Side-chain replacements in a nanobody designed against a WbuC cupin protein

The target is the cupin fold metalloprotein WbuC cupin domain-containing protein from unclassified Spirochaetota.

Target sequence: MDDYQIISFRTINDLISSAKRSPRLRRNLNLHEPEDVIQRFLNAMTPGTYVRPHRHMNPPTAETFIVLRGRVAVVFFDDFGNITGYQDLGEKCEGKGIDLKPEIWHSVICLKDAVLFEVKQGPYRPETAKEFAEWAPPEDDVKVKDYLRYVIEKIGG

Starting nanobody, numbered sequentially along the chain: QVQLVESGGGSVQAGGSLRLSCVASGDTFDIKNMGWFRQAPGKEREGVAALITSNGKAYYADSVKGRFTVSLDNAKNTVYLQMNSLKPEDTALYYCAASEDDNVSDALGGEVDYWGQGTQVTVSA

Structure prediction before any mutation:
């Protein structure tokens, strides 16, 4: 086994290509094992992908991500699903990344083919990893396209 | 494209057992996770069990730990869900799910690439 691996342009380009072929229009690549106390992964996203609004509360899990390529918006919500703010991150943006407290309802909108480097507190526990917002449609719901358009319009899109 | 076909659903009395099967076909080379979700009437689909296809490591929702076992036959691209000690609250439409992502949380969190059409499990008191 190698002592290290390079996150290269090829890694990034291949992951974006995989994301474009994905039914969800995004694809992750884990750099960690599930048991690791620090989760680290790449997340490639393309416009049209839907990340259901969610938070990390069980257990509370801090999350940081840096935009390596492209552009995204992080969108924040209150407990009732009202948009409370947003931050554009990445290419041609002042912000290049974001550090999220565990309690924050958020989603990520892809504005331009993007790759994020994400770090989360581990170990990974699938039964408690994400709390999805009930006021937002599940990923395979017919309402997703209209909901995405609504969110994009609210953030000035 | 990947197609997932579930079988093995049915009706059983509380305390009984059922074994679900899901066969994956098509372009299955890149599938990294397979698992099971369920949806009871009026509720959202929830993750039940998933495993990493490369090493067979399995993960379970708390509500089924100790009662359900997920397993994989890589040669047949088939994932199984052995359901023991069934309860009426296990009544649901059970879906096979598969993902090309490395992250098992996506499979249990509903962030999957492919879904089956579902197989009904009904547990009577």
């Amino acid at each position: 086994m190698d002592d290290y691996q390079i996150i290269s342009f090829r890694t990034i380009n291949d992951l974006i290509s995989s994301a474009k072929r994905s039914p969800r229009l995004r694809r992750n690549l884990n750099l960690h094992e599930p048991e690791d106390v620090i989760q680290r992964f790449l997340n490639a996203m393309t416009p049209g992908t839907y990340v259901r609004p969610h938070r990390h509360m069980n257990p509370p899990t801090a999350e940081t991500f840096i935009v390596l390529r492209g552009r995204v918006a992080v969108v924040f919500f209150d407990d009732f699903g009202n948009i409370t703010g947003y931050q554009d991150l990445g290419e041609k943006c002042e912000g290049k990344g974001i550090d999220l407290k565990p309690e924050i309802w958020h989603s990520v909108i892809c504005l331009k083919d993007a790759v994020l480097f994400e770090v989360k507190q581990g170990p990974y526990r699938p039964e408690t990893a994400k709390e999805f917002a009930e006021w937002a449609p599940p990923e395979d719901d017919v309402k997703v396209k209209d909901y995405l358009r609504y969110v994009i319009e609210k953030i000035g899109g | 494209q990947v197609q997932l076909v579930e079988s093995g659903g049915g009706s059983v009395q509380a305390g009984g057992s059922l074994r679900l099967s899901c066969v994956a076909s098509g372009d299955t080379f890149d599938i990294k996770n397979m698992g099971w979700f369920r949806q009871a009437p009026g509720k959202e689909r929830e993750g039940v069990a998933a495993l990493i296809t490369s090493n067979g490591k399995a993960y379970y929702a708390d509500s089924v730990k100790g009662r359900f076992t997920v397993s994989l036959d890589n040669a047949k691209n088939t994932v199984y869900l052995q359901m023991n000690s069934l309860k009426p609250e296990d009544t649901a439409l059970y879906y096979c799910a598969a993902s090309e992502d490395d992250n098992v949380s996506d499979a249990l969190g509903g962030e999957v690439d492919y879904w089956g059409q579902g197989t009904q499990v009904t547990v009577s008191a």

All structures and binding effects described here are predicted by computation, and none is an experimental result.

Round 1 makes the replacements D102E and S105D in the binder's CDR3 loop. D102 forms backbone hydrogen bonds with target N28 and N30 and rests against L29 and N30, while S105 lies against target Y124 and shares a backbone hydrogen bond with it. The variant ranks lower than the starting design, which remains the parent sequence. No reliable binding pose emerges, so neither the longer side chain at 102 nor the added charge at 105 can be singled out.

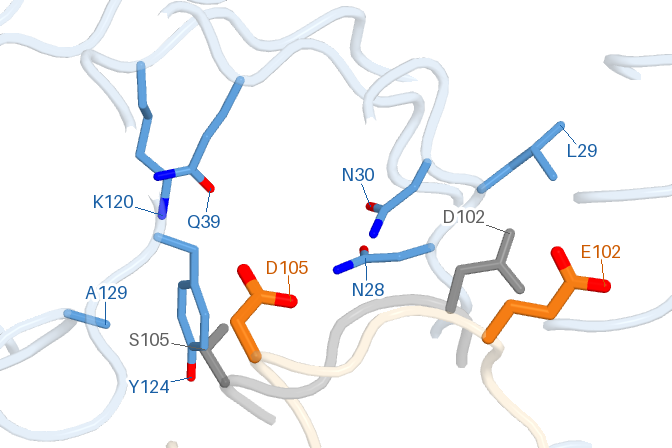
D102E and S105D near target N28, N30 and Y124, with old side chains in gray, new ones in orange and target residues in blue. Dashes in these pictures mark polar contacts in a single prediction; the description keeps to bonds found in a majority of the models.

Round 2 pairs D102E with D101L. Like D102, binder D101 lies along a target strand, where it touches R27 and N28 and hydrogen bonds to the N28 backbone; it also forms salt bridges with target R24 and R27. This pair scores below the parent sequence, and its placement is uncertain. Leucine cannot form salt bridges, but D102E, shared with round 1, could equally be responsible.

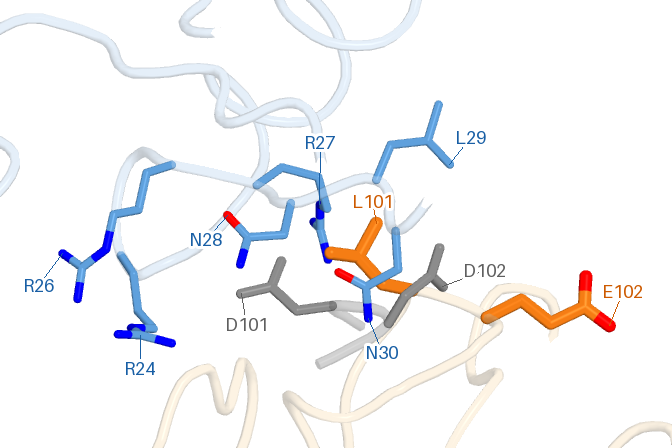
D101L and D102E beside target R24, R27, N28 and N30.

Round 3 tests V104L in CDR3, where the valine contacts target Y124 and makes a backbone hydrogen bond to it. The variant ranks about level with the parent sequence and is not kept. Leucine preserves both interactions and also reaches target P34, suggesting that there is room for a larger side chain but little to gain from it.

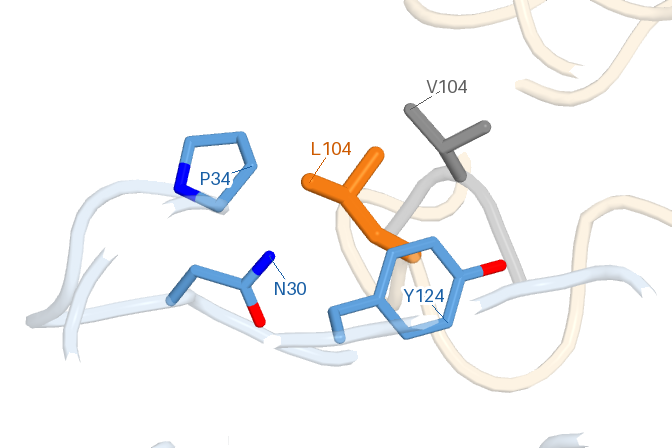
V104L with target N30, P34 and Y124.

In round 4, D101L is combined with Y114W. D101 pairs with target R24 and R27, and Y114, at the end of CDR3, leans on target P23. The result ranks lower than the parent sequence. Without a dependable pose, the effect of a hydrophobic residue beside the arginines cannot be separated from that of a larger ring beside the proline.

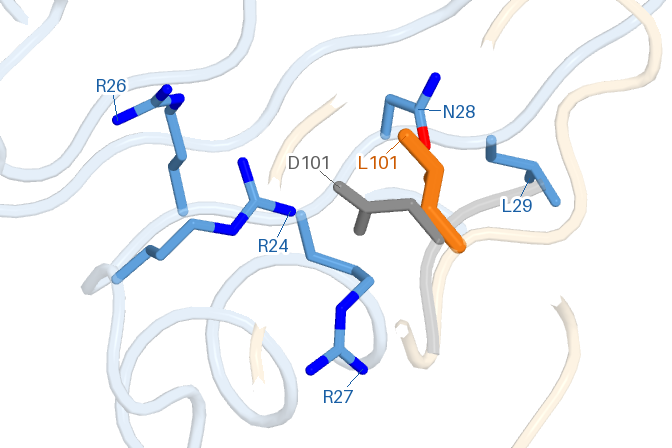
D101L, overlaid on the parent pose, near target R24, R27 and N28.

Round 5 introduces N103L at a CDR3 position that only grazes target N28 and N30. The variant scores far above the parent sequence and takes its place. L103 packs against target Y124 and makes a backbone hydrogen bond with N30, and the binder shifts. In CDR2, A50 now meets target Y124, and Y59 touches and hydrogen bonds to target E35. The framework salt bridges from E44 to target R52 and from R45 to target D140 disappear, as does the contact of D102 with target L29. The likely explanation is that a nonpolar side chain against the tyrosine ring seats the loop well enough to outweigh those losses.

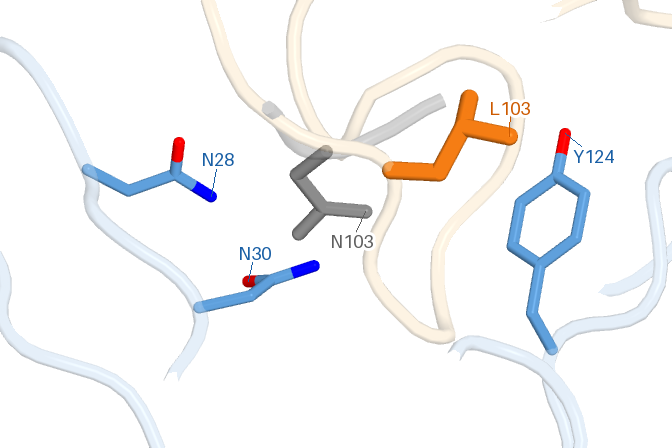
N103L among target N28, N30 and Y124.

Round 6 applies L103E, exchanging the leucine that lies on target Y124 for glutamate. It ranks far lower than the new parent sequence, and the binder can no longer be placed with confidence. Together with the asparagine result, this suggests that the site needs a hydrophobic side chain, and that a carboxylate is poorly compensated for the water it would shed there.

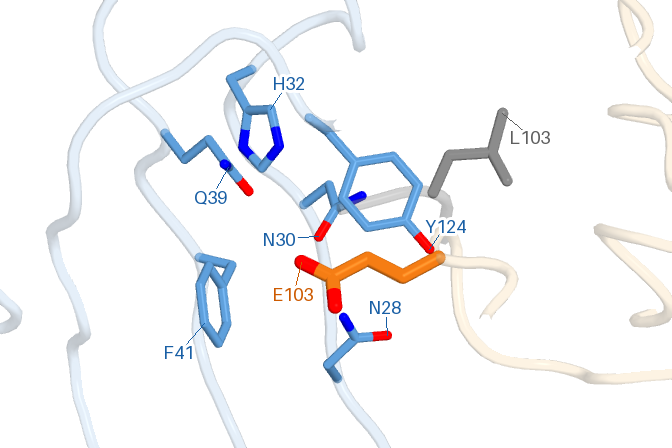
L103E with target N30, Q39, F41 and Y124.

Round 7 combines V104L and S105D. In the shifted pose, V104 rests on target F41, and S105 hydrogen bonds to target Q39 through both backbone and side chain. The combination scores far below the parent sequence. L104 merely brushes target Y124, D105 has only glancing contacts, and binder D106 loses its hydrogen bond to target H56. S105D is a plausible cause, but V104L was tolerated only in the earlier pose and cannot be excluded.

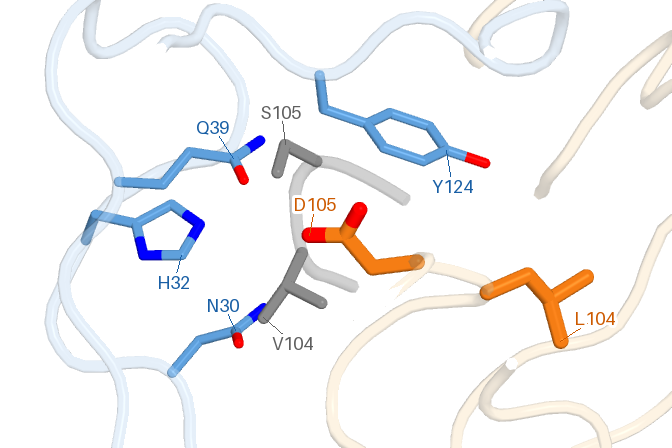
V104L and S105D near target N30, H32, Q39 and Y124, with the parent binder overlaid on the new pose.

The replacements in round 8 are S105F and E111I, both in CDR3. S105 bonds to target Q39, while E111 lies against target R24 and forms salt bridges with R24, R26 and K130. This variant ranks far lower than the parent sequence and yields no trustworthy pose. A bulky ring may fit poorly at the serine's site, and isoleucine offers the basic patch no countercharge, although neither effect is isolated.

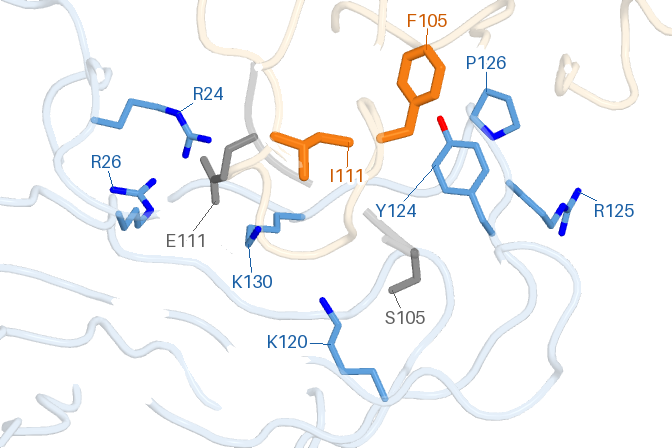
S105F and E111I, overlaid on the parent pose, with target R24, R26, Y124 and K130.

Round 9 places V104D at the valine that contacts target F41. The ranking is essentially unchanged, and the parent sequence stays. Aspartate gives up the F41 contact and hydrogen bonds to target N28. One interaction may offset the other, and position 104 appears much more tolerant of charge than its neighbor 103.

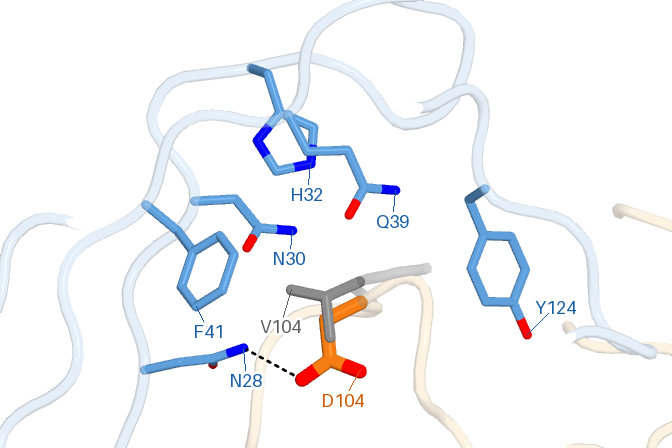
V104D near target N28, Q39 and F41.

Round 10 removes tyrosine hydroxyls through Y59F and Y114F. Y59 in CDR2 packs against target P34, E35, Y124 and P126 and hydrogen bonds to E35; Y114 sits on target P23. The variant scores on a par with the parent sequence and is not carried forward. Both phenylalanines retain the ring contacts, the bond to E35 is lost, and binder V104 gains a contact with target Q39. The rings therefore seem to matter more than their hydroxyls.

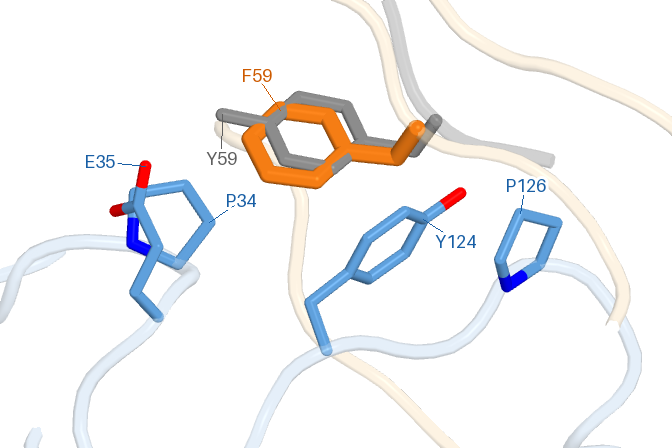
Y59F with target P34, E35, Y124 and P126.

Round 11 makes the single replacement D102L. The aspartate has a backbone hydrogen bond with target N28, touches N30 and hydrogen bonds to the N30 backbone. Leucine ranks lower than the parent sequence. It keeps the bond with N28 and lies against target L29 and N30, but loses the bond to the N30 backbone. Added nonpolar contact apparently does not substitute for a short polar side chain that can bond to this strand.

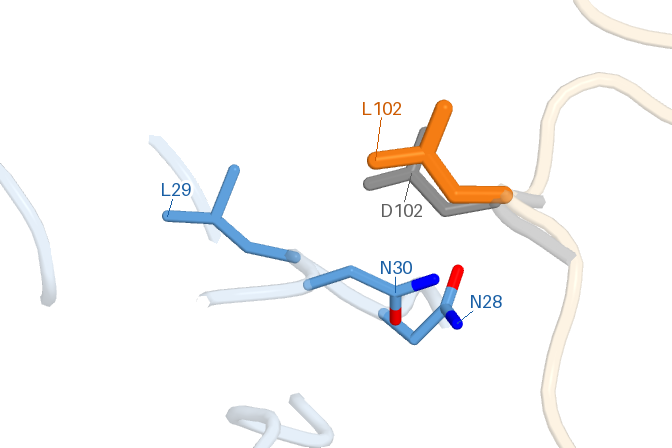
D102L along target N28, L29 and N30.

Round 12 joins D106L with L108V in CDR3. D106 hydrogen bonds to target H56, forms a salt bridge with K120 and touches A129 and K130, whereas L108 has no persistent partner on the target. The pair scores far below the parent sequence, with no well-defined pose. Leucine may be ill suited to the polar surroundings of 106, or the branched valine may alter the loop's shape.

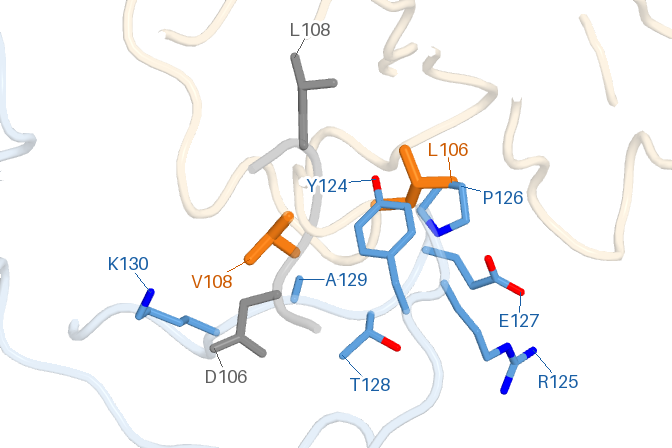
D106L and L108V, overlaid on the parent pose, near target Y124, P126, A129 and K130.

Round 13 tries D106E with A107I. D106 engages target H56 and K120 as before, and A107 only skims target Y124 and T128. Against the parent sequence, the variant ranks far lower. E106 hydrogen bonds to target N28 in place of the aspartate's partners, and I107 finds no lasting contact. Since the charge is conserved, added bulk at one or both positions probably displaces the loop.

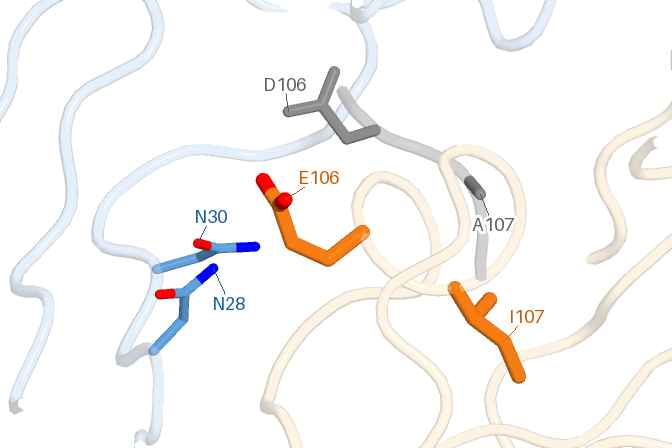
D106E and A107I near target N28 and N30, with the parent binder overlaid on the new pose.

Round 14 introduces D101G and D106N. D101 forms salt bridges with target R24 and R27 and bonds to the N28 backbone, while D106 contacts target H56, K120, A129 and K130. The variant scores above the parent sequence, and both replacements are carried forward. G101 makes only faint contact with target R27 and N28, and N106 with T128, so the contacts do not explain the gain. Glycine may ease the loop's conformation, or fewer carboxylates may reduce the cost of shedding water, but neither replacement can be credited alone.

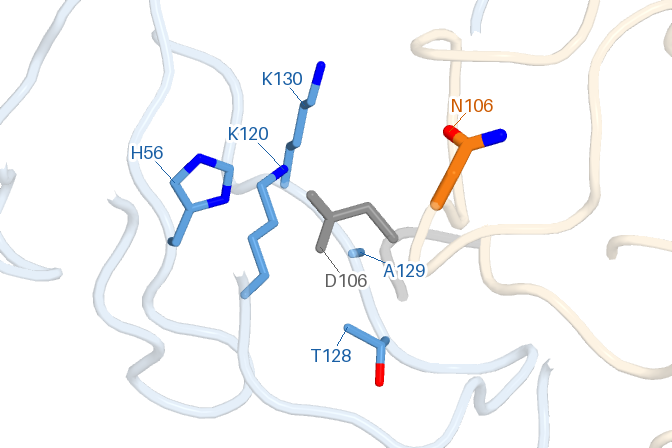
D106N with target H56, K120, T128, A129 and K130.

Round 15 puts prolines into CDR3 with S105P and G110P. S105 now has a backbone hydrogen bond with target Q39 and touches T128, and G110 is at the edge of contact with target R24. This design ranks lower than the parent sequence. P105 rests on Q39 without the hydrogen bond, while P110 gains a backbone bond with R24 and contact with target F132. Proline lacks an amide hydrogen and restricts the backbone, so the lost bond or a stiffer loop may outweigh those gains.

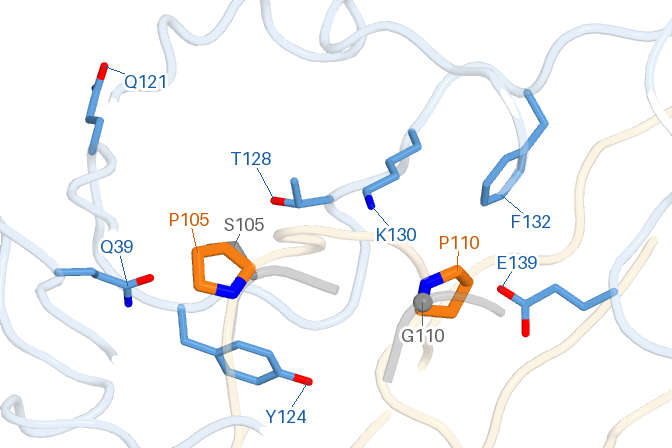
S105P and G110P near target Q39, T128 and F132.

Round 16 examines D113N, at a CDR3 aspartate that lies against target P23 and forms salt bridges with R24 and R27. The amide variant scores far below the parent sequence. N113 retains only a marginal contact with R24, and binder Y114 comes away from P23. Because the side chain is nearly the same size, the negative charge is most likely what secures this end of the loop.

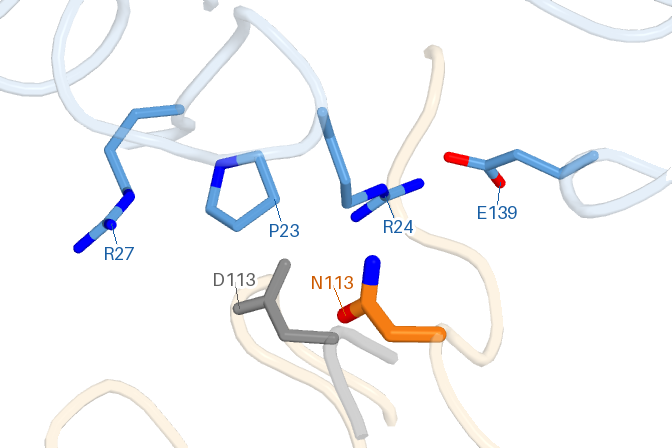
D113N with target P23, R24 and R27.

Round 17 makes S105N at the serine that contacts target Q39 and T128. The variant ranks about the same as the parent sequence, which is retained. N105 keeps the backbone bond with Q39 and adds one with target K120. It also packs against target Q39, Y124 and T128 and bonds to the backbone of Q121, P123 and R125. These extra hydrogen bonds may do little more than replace bonds to water.

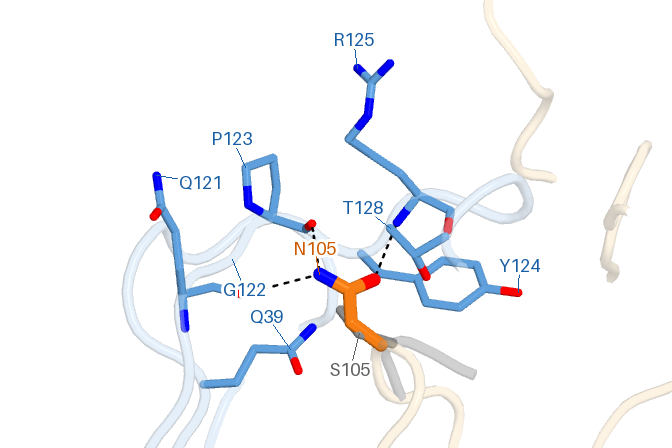
S105N among target Q39, Q121, P123, Y124, R125 and T128.

The best design overall carries D101G, N103L and D106N. It ranks far higher than the starting nanobody, and its interface is predicted with confidence.

Final sequence: QVQLVESGGGSVQAGGSLRLSCVASGDTFDIKNMGWFRQAPGKEREGVAALITSNGKAYYADSVKGRFTVSLDNAKNTVYLQMNSLKPEDTALYYCAASEGDLVSNALGGEVDYWGQGTQVTVSA

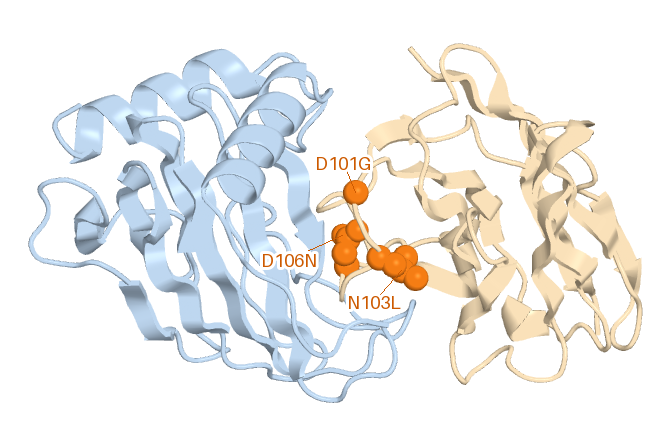
The final complex, with the target in pale blue, the binder in pale orange and side chains that differ from the start as orange spheres.

Against this target, the predictions favor a CDR3 that makes backbone hydrogen bonds with target N28 and N30 and presents a hydrophobic side chain at 103 to target Y124. They also favor a negative charge at binder 113, facing target R24 and R27, and a short hydrogen bond acceptor, aspartate, at 102. Binder E100 and E111 pair with the same arginine patch, although neither is tested alone. Aromatic rings at binder 59 and 114 cover target P34, Y124 and P126 on one side and P23 on the other, with tyrosine and phenylalanine serving about equally. Glycine at 101 and asparagine at 106 are favored as a pair, while 104 accepts valine or aspartate and 105 accepts serine or asparagine.

For predicted binding, the clearest things to avoid are glutamate at binder 103, loss of the charge at 113 and leucine at 102. Leucine at 101, glutamate at 102, an acidic, aromatic or proline residue at 105, larger side chains at 106 and 107, and isoleucine at 111 are also suspect, though they appear only in paired replacements. More contacts do not in themselves improve predicted binding, and the predictions favor keeping particular salt bridges, notably those of D113, over making as many as possible.